Q: How does a binder grip a site that is mostly oily, lined with aliphatic, aromatic and proline side chains, yet also has acidic groups and exposed backbone that need hydrogen bonds once water is displaced? That is the problem posed by the PpiC domain of the chaperone SurA from Pseudomonas fluorescens.

The target sequence is: RDEVHVRHILIKPSEIRSEEETKRLAQKLYDRIEAGEDFAELAKSYSEDPGSALNGGDLNWIDPNALVPEFREVMAKTPQGQLSKPFKSPYGWHVLEVLG

The starting nanobody is: QVQLQESGGGLVQAGGSLRLSCAASGRISSFLSVGWYRQAPGKEREFVATIISIGNTYYADSVKGRFTISRDNAKNTVYLQMNSLKPEDTAVYYCAAPSPGRSIVLILSEGQVDYWGQGTQVTVSS

This is the structural model for those sequences.
């Protein structure tokens, strides 16, 4: 299986952000990207994944088997060039986009 | 500087059990995950199991239902309980962890591992 190019934004619940608030922020970011705001700039501002946030959420070309299963399953269902709906992993709520 | 040290390997008959330990010199809670890989002679190193900082566990299909990974933060140690051992489980087992700066969604990748233990031999005889 070949590598996939993907980017994502992660929003985490915390002591000051409930699960519902986390889901709503992820939905708001989804809506803003669908309305034309730049994914990479929003990832730099909001994403809580330390390994990708400062690079616009970009995970580069990756082997799908390197991903946690919850993320991999959504990525597999998301057509290239489309934004996933918000989805949950053990870390919180994500949106992702398959770039190649 | 973090060091990982495995223990608990040995020789065991098929169907038997062993428990591996991985002790860390730094705080184990500061890793995104701590897990285990194994390498049999003449084969590539393969993922076995990992436990992430928030407690979720992931297993290779070949060991699901037989192996259990756990963490004891007070002892700064991760354990791999290996039950129903088969000769195919014979390998050097390595404790492994990525640094905190890695992506938390890529934790199942050997390429994301920054710290390796020296390895402990597990030999399962028939």
């Amino acid at each position: 299986r070949d590598e996939v190019h993907v980017r994502h934004i992660l929003i985490k619940p915390s002591e000051i952000r409930s699960e519902e608030e986390t889901k709503r922020l992820a939905q708001k970011l989804y809506d803003r990207i669908e309305a034309g705001e730049d994914f990479a700039e929003l990832a730099k501002s909001y994403s809580e994944d330390p390994g990708s946030a400062l690079n616009g959420g970009d995970l580069n070309w990756i082997d799908p088997n390197a991903l946690v299963p919850e993320f991999r399953e959504v990525m597999a269902k998301t057509p290239q060039g489309q934004l996933s709906k918000p989805f949950k992993s053990p870390y919180g709520w994500h949106v992702l986009e398959v770039l190649g | 500087q973090v060091q990982l040290q495995e223990s608990g390997g040995g020789l065991v008959q098929a169907g038997g059990s062993l428990r591996l330990s991985c002790a860390a010199s730094g705080r184990i809670s500061s890793f995104l995950s701590v897990g285990w890989y194994r390498q049999a002679p003449g084969k590539e190193r393969e993922f076995v199991a990992t436990i992430i900082s928030i407690g979720n566990t992931y297993y290779a299909d070949s060991v699901k239902g037989r192996f259990t990974i756990s963490r004891d933060n007070a002892k700064n140690t991760v354990y791999l309980q290996m039950n129903s051992l088969k000769p195919e489980d014979t390998a050097v087992y390595y404790c492994a962890a990525p640094s905190p700066g890695r992506s938390i969604v890529l934790i199942l990748s050997e390429g994301q591992v920054d710290y390796w233990g020296q390895g402990t031999q597990v030999t399962v005889s028939s």

A: It has to match shape and polarity together. This nanobody approaches with its CDR2 and CDR3 loops, numbered here sequentially along the chain rather than by an antibody scheme. However plausible they look, all the structures and binding effects discussed are computed, not measured.

Q: Each variant is built on the incumbent, the best design so far, and compared with it. What does Y58→L/S109→F do to the starting binder?

A: It ranks far worse. Originally, Y58 in CDR2 lies against target V68 and P69 and hydrogen-bonds to target E70, while S109 in CDR3 rests on target A66. The variant has no reliable modelled placement, so its contacts are unknown, and neither change can be blamed alone.

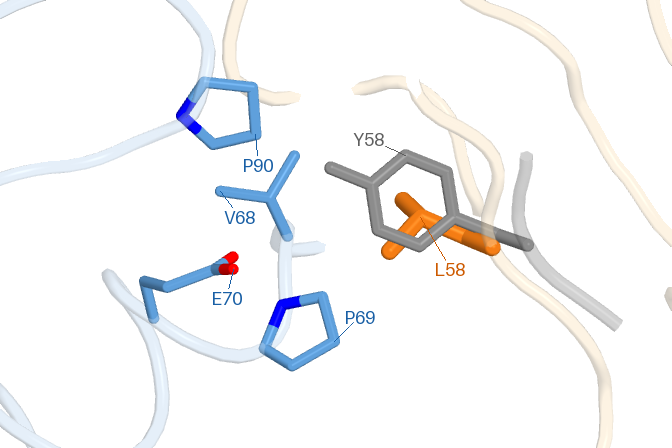
Binder Y58→L near target V68, P69, E70 and P90, with the old side chain gray, the new one orange and target residues blue. These views use one predicted model apiece and draw its polar contacts as dashes; a bond that most other predictions lack is treated as absent in the text.

Q: What about L106→A in CDR3?

A: This is predicted to bind more tightly and becomes the incumbent. Leucine packs against target I62, A66 and L67, which alanine only grazes. Meanwhile, binder V105 trades target L59 and L67 for V68. Removing bulk may let the loop settle more comfortably, even at the cost of some contact.

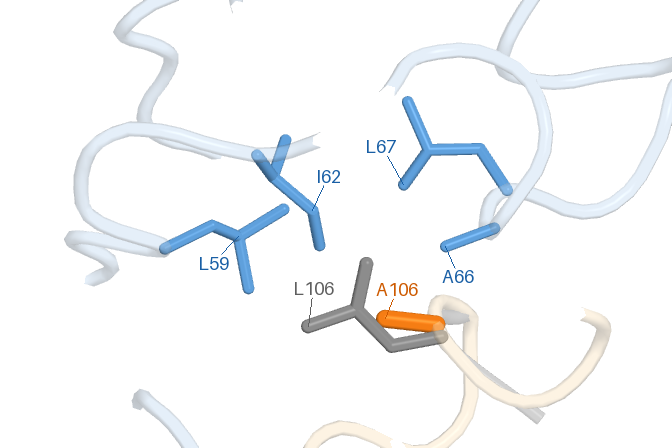
Binder L106→A beside target L59, I62, A66 and L67.

Q: With that alanine in place, how does N56→L/L108→T fare?

A: It scores far below the incumbent. CDR2 position 56 touches target P90 either way. In CDR3, threonine keeps the backbone bond to target A66 and adds a hydrogen bond to the target's N65 backbone, but loses leucine's packing against target A66, L67 and V68. Binder Y58 also lets go of target V68 and E70. The new bond may be poor compensation for lost nonpolar contact, though the two changes are not separated.

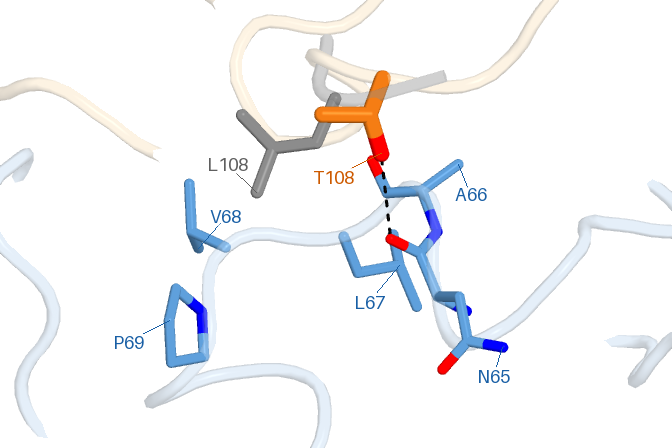
Binder L108→T along target N65 through P69.

Q: And I52→Q/G101→F?

A: The pair is predicted to be harmful. In CDR2, glutamine replaces isoleucine's packing against target Y91 with a hydrogen bond to it. CDR3 position 101 only skims target G51, even as phenylalanine. The cost could lie in uncovering the tyrosine ring, or in adding a large side chain with little to rest on.

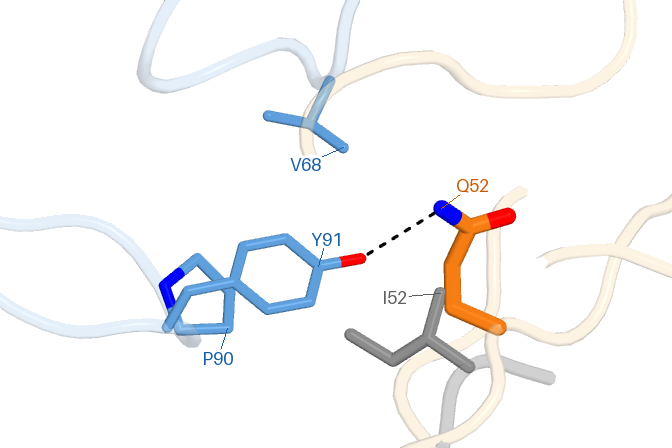
Binder I52→Q with target V68, P90 and Y91.

Q: What happens with V105→S/Q112→M, both in CDR3?

A: Predicted binding is much weaker. Binder V105 sits among target H8, V68 and F71 and bonds backbone to backbone with that valine, whereas binder Q112 hardly reaches target I62 and A66. No dependable pose emerges for the variant. Putting a small hydroxyl side chain in a largely nonpolar pocket is the likelier problem, but that is an inference.

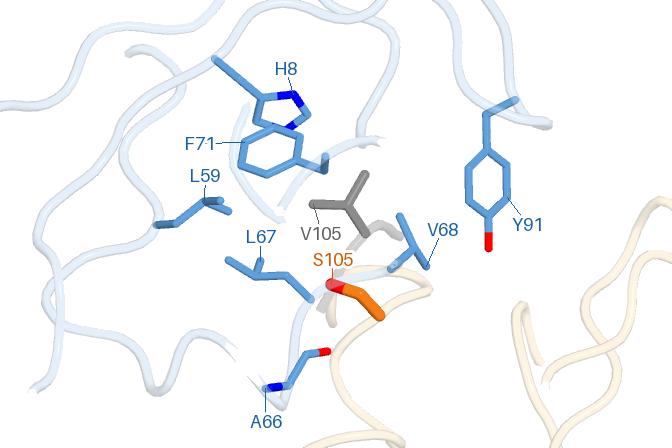
Binder V105→S, laid onto the earlier design's pose, among target H8, L59, V68 and F71.

Q: How does I107→L in CDR3 compare?

A: It ranks far worse. Leucine retains isoleucine's backbone bond to target A66 and contact with V68, and adds packing against target A66 and L67. Elsewhere, however, binder Y58 loses its bond to target E70, binder V105 leaves target V68, and binder L108 loses its backbone bond to target A66. Merely moving a side-chain branch appears to unsettle the wider interface.

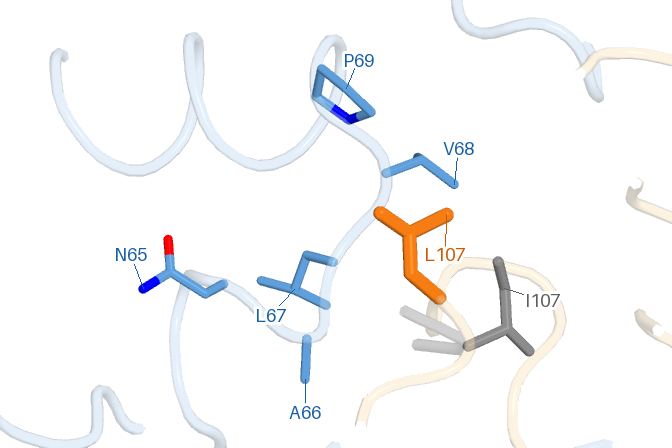
Binder I107→L next to target A66, L67 and V68.

Q: What does S103→H do in the same loop?

A: It is predicted to be very harmful. Serine hydrogen-bonds to target D49; histidine instead leans on target S52 and L59. Binder A106 gains contact with target I62, but binder I104 loses its backbone bond to target D49, and binder V105 and I107 lose target H8 and V68 respectively. A small hydroxyl facing the carboxylate probably helps hold this stretch in register.

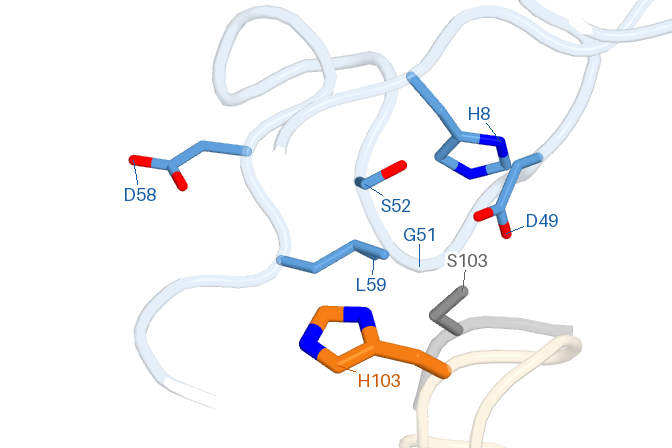
Binder S103→H with target D49, G51, S52 and L59.

Q: What of I104→V/L108→M, also in CDR3?

A: This variant scores above the incumbent, and both changes carry forward. Valine preserves the backbone bonds to target D49 and Y91 and the packing on that tyrosine, but no longer presses against the aspartate. Methionine keeps leucine's hold on target A66 and L67 while dropping V68. Binder G101 and R102 gain backbone bonds to target G51, and binder V105 regains target L59, although binder I107 and S109 loosen from target A66. Less hydrocarbon against a charge might help, but neither change is isolated.

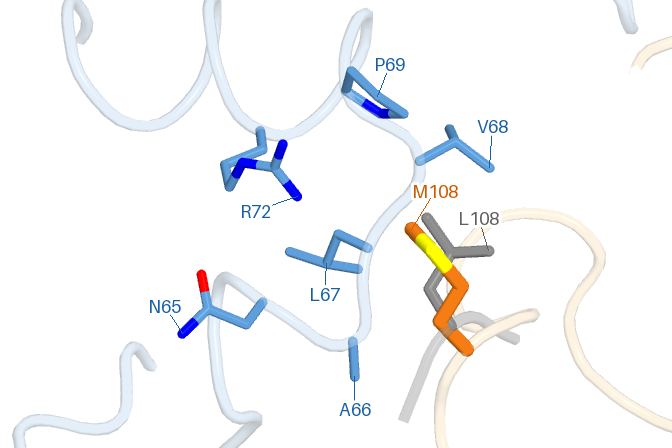
Binder L108→M near target A66, L67, V68, P69 and R72.

Q: From there, how does Y58→L/M108→P rank?

A: Far worse. In the incumbent, Y58 covers target V68 and P69, and M108 packs against target A66 and L67 with a backbone bond to the alanine. The variant cannot be placed with confidence. Leucine lacks the flat ring, and proline restricts the backbone and has no amide hydrogen, so either could be responsible.

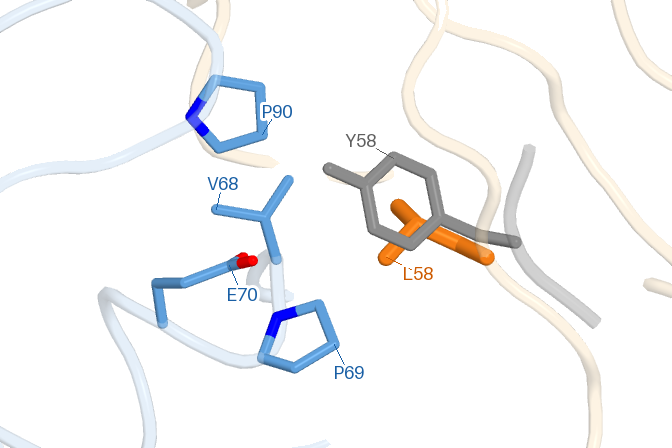
Binder Y58→L facing target V68, P69, E70 and P90.

Q: And the CDR3 pair S103→H/I107→G?

A: It is predicted to bind much more weakly. The changes remove the hydroxyl that bonds to target D49 and the side chain that covers target V68, and no trustworthy pose results. Histidine is already unfavorable alone in the earlier incumbent, so glycine's share is unclear.

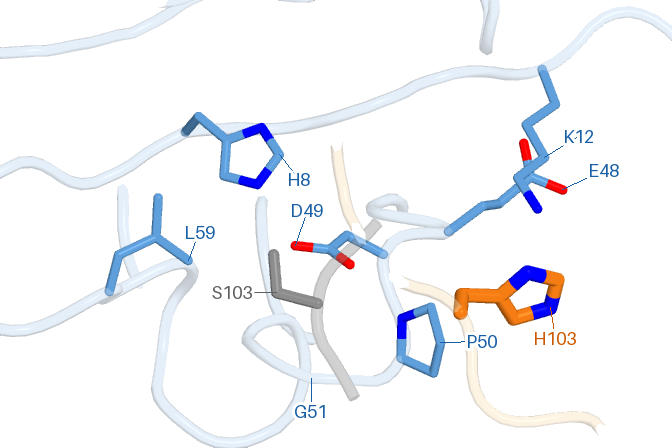
Binder S103→H, overlaid on the earlier design's pose, near target D49, P50, G51 and L59.

Q: What comes of S103→G/S109→N?

A: That scores far below the incumbent. Before the changes, binder S103 bonds to target D49 and binder S109 just brushes target A66; afterward, the arrangement is uncertain. Glycine adds no bulk, so if position 103 is responsible, the missing hydroxyl or extra flexibility would be a likelier cause than crowding.

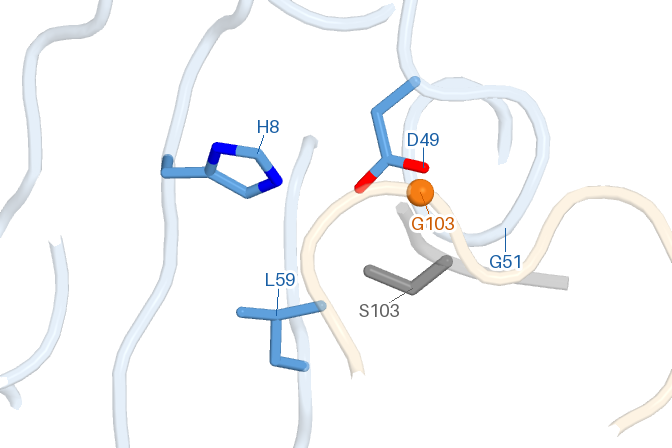
Binder S103→G with target H8, D49, G51 and L59.

Q: How about S103→N/I107→G?

A: It also ranks far worse. Serine's bond to target D49 and isoleucine's packing on target V68 are again at stake, and the model is too unsure to show what replaces them. Asparagine can donate hydrogen bonds, but its reach may not suit, or the glycine may mask any benefit.

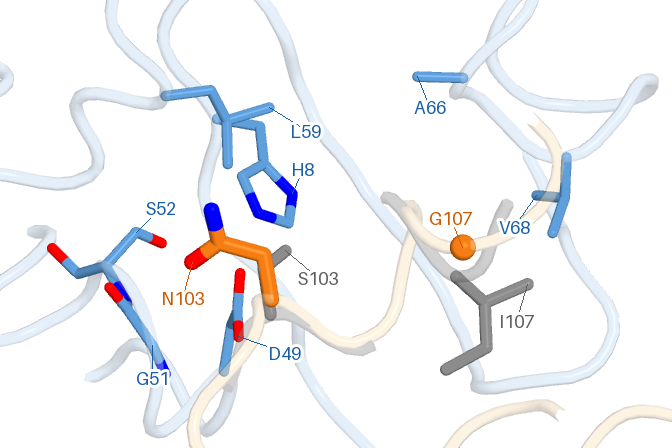
Binder S103→N/I107→G with target D49, G51, A66 and V68.

Q: What is expected from Y58→W/S109→D?

A: Much weaker predicted binding. Tyrosine rests on target V68 and P69 and serine scarcely meets target A66, but their replacements yield no convincing pose. Tryptophan could be too large, or aspartate's charge unwelcome beside a nonpolar patch.

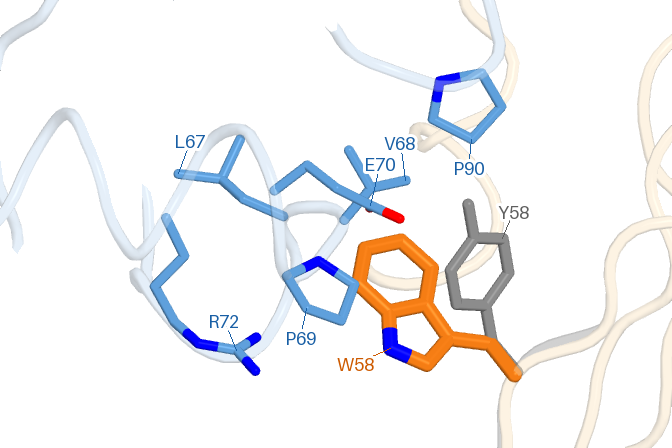
Binder Y58→W, superimposed on the earlier design's pose, by target V68, P69, E70 and R72.

Q: Where does S103→I/S109→L land?

A: It scores far below the incumbent. Isoleucine swaps the bond to target D49 for packing on target L59, and leucine turns a glancing contact into packing on target I62 and A66. Binder V104 now presses on target D49, while binder V105 loses target L59. Added hydrophobic contact apparently cannot make up for the aspartate's lost partner.

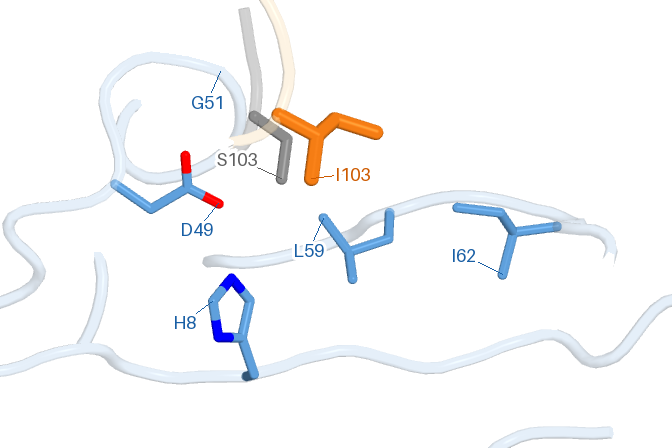
Binder S103→I among target H8, D49, L59 and I62.

Q: What does I52→V do in CDR2?

A: It is predicted to be harmless, ranking about the same, and the incumbent keeps isoleucine. The shorter valine barely reaches target Y91, against which isoleucine packs. Close contact there therefore seems dispensable, at least while the side chain stays nonpolar.

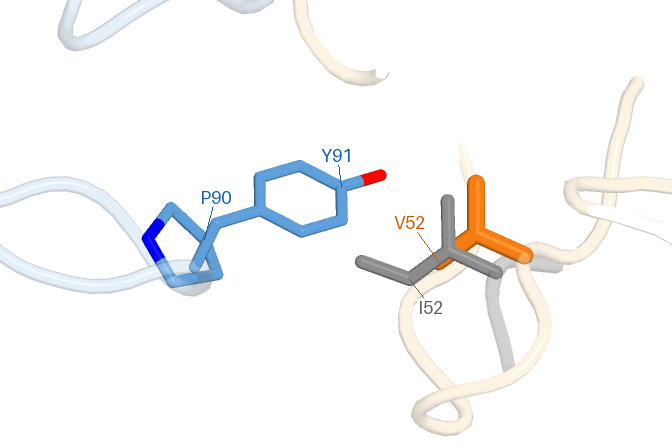
Binder I52→V beside target P90 and Y91.

Q: And N56→T/E110→A?

A: The pair is predicted to be helpful and gives the new incumbent. Threonine lies on target P90 as asparagine does, and CDR3 position 110 has no consistent target contact in either form. Elsewhere, binder Y58 gains packing on target E70, binder V104 reaches target P50, and binder I107 recovers its backbone bond to target A66. Binder I54 leaves target Y91, and the backbone bonds to target G51 disappear. Contacts at the changed positions do not explain the gain.

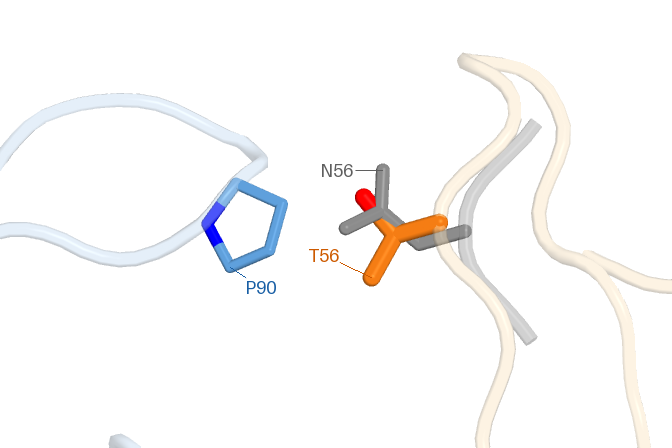
Binder N56→T next to target P90.

Q: How does Y58→V fare by itself?

A: It ranks far worse. Tyrosine spans target V68, P69 and E70 and hydrogen-bonds to the glutamate; valine gives all that up and touches target P90 instead. This single change shows that the position matters to the prediction, plausibly because tyrosine combines reach, a flat ring and a polar tip.

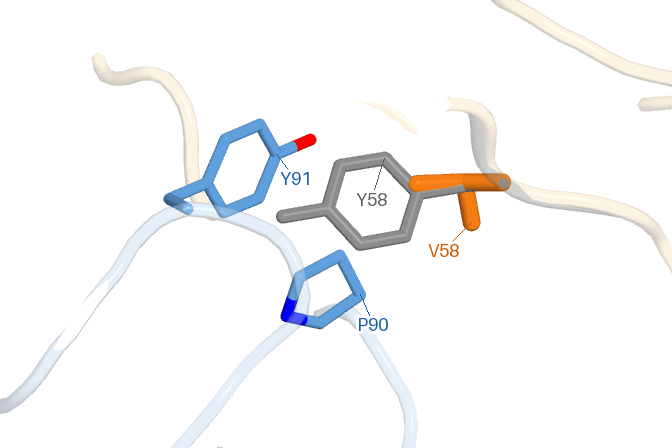
Binder Y58→V, with the old binder laid onto the new pose, near target P90 and Y91.

Q: What about V105→L/S109→T?

A: This variant is predicted to bind far more weakly. Leucine keeps the backbone bond to target V68 and contact with target H8 and F71, but exchanges packing on that valine for target Y91 and H94. Threonine rests on target A66 just as serine does. Leucine may overfill the pocket, although a cost from threonine cannot be excluded.

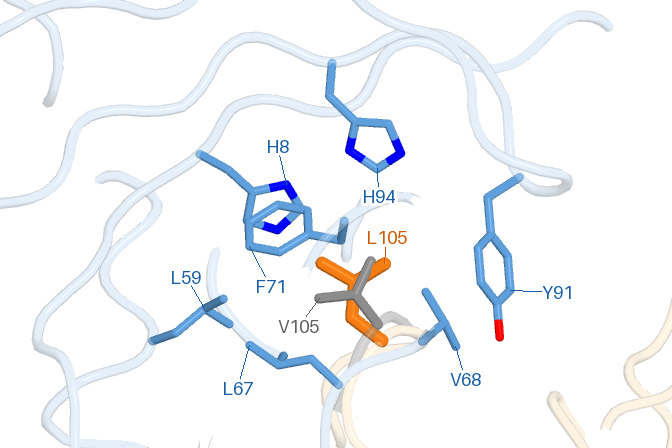
Binder V105→L amid target H8, V68, F71, Y91 and H94.

Q: How does V104→T/S109→F compare?

A: It scores far below the incumbent. Threonine retains the backbone bond to target D49 and packing on target Y91, but loses the backbone bond to that tyrosine and contact with target P50. Phenylalanine, like serine, meets target A66. Polarity at binder position 104, bulk at 109, or both could be the cause.

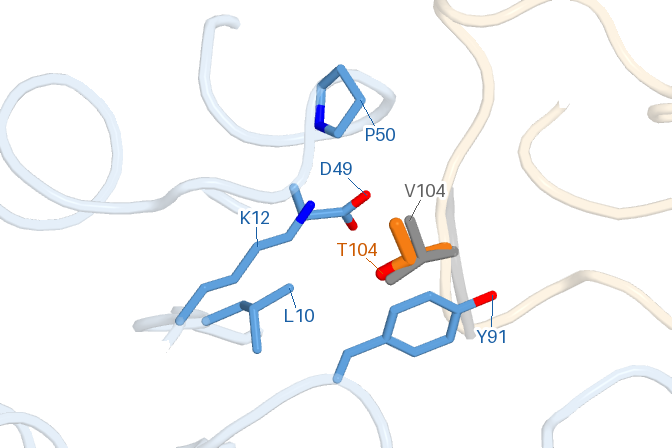
Binder V104→T with target L10, K12, D49, P50 and Y91.

Q: Which design is best overall?

A: The one carrying N56→T/I104→V/L106→A/L108→M/E110→A. It ranks far better than the start, and its interface is modelled with confidence.

Its sequence is: QVQLQESGGGLVQAGGSLRLSCAASGRISSFLSVGWYRQAPGKEREFVATIISIGTTYYADSVKGRFTISRDNAKNTVYLQMNSLKPEDTAVYYCAAPSPGRSVVAIMSAGQVDYWGQGTQVTVSS

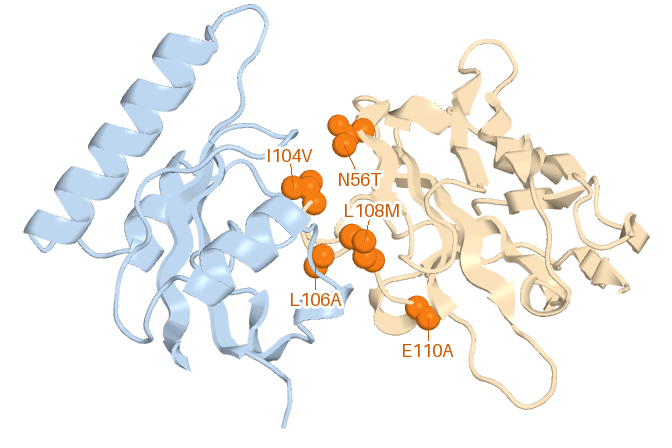
The whole final complex, with the target pale blue, the binder pale orange and side chains that differ from the start as orange spheres.

Q: So what does this target want from a binder?

A: The predictions favor a hydroxyl for each acidic anchor: binder S103 for target D49, and binder Y58 for target E70, with its ring across target V68 and P69. Between them they favor compact nonpolar residues: binder V104 on target P50 and Y91, binder V105 among target H8, V68 and F71, and binder I107 on target V68. A small alanine suits binder position 106, and a longer hydrophobic side chain such as methionine suits 108. Backbone bonds to target D49, Y91, V68 and A66 appear to keep this loop aligned, while binder I52, I54 and T56 cover target P90 and Y91, with valine tolerated at 52.

The predictions argue against replacing binder Y58 or S103, or moving the branch at 107. Less certainly, because the evidence comes from paired changes, they disfavor polar side chains at binder positions 52, 104, 105 and 108, extra bulk at 105, proline at 108 and replacing S109. Overall, they favor a fit that preserves the anchoring hydrogen bonds over one that simply adds contact.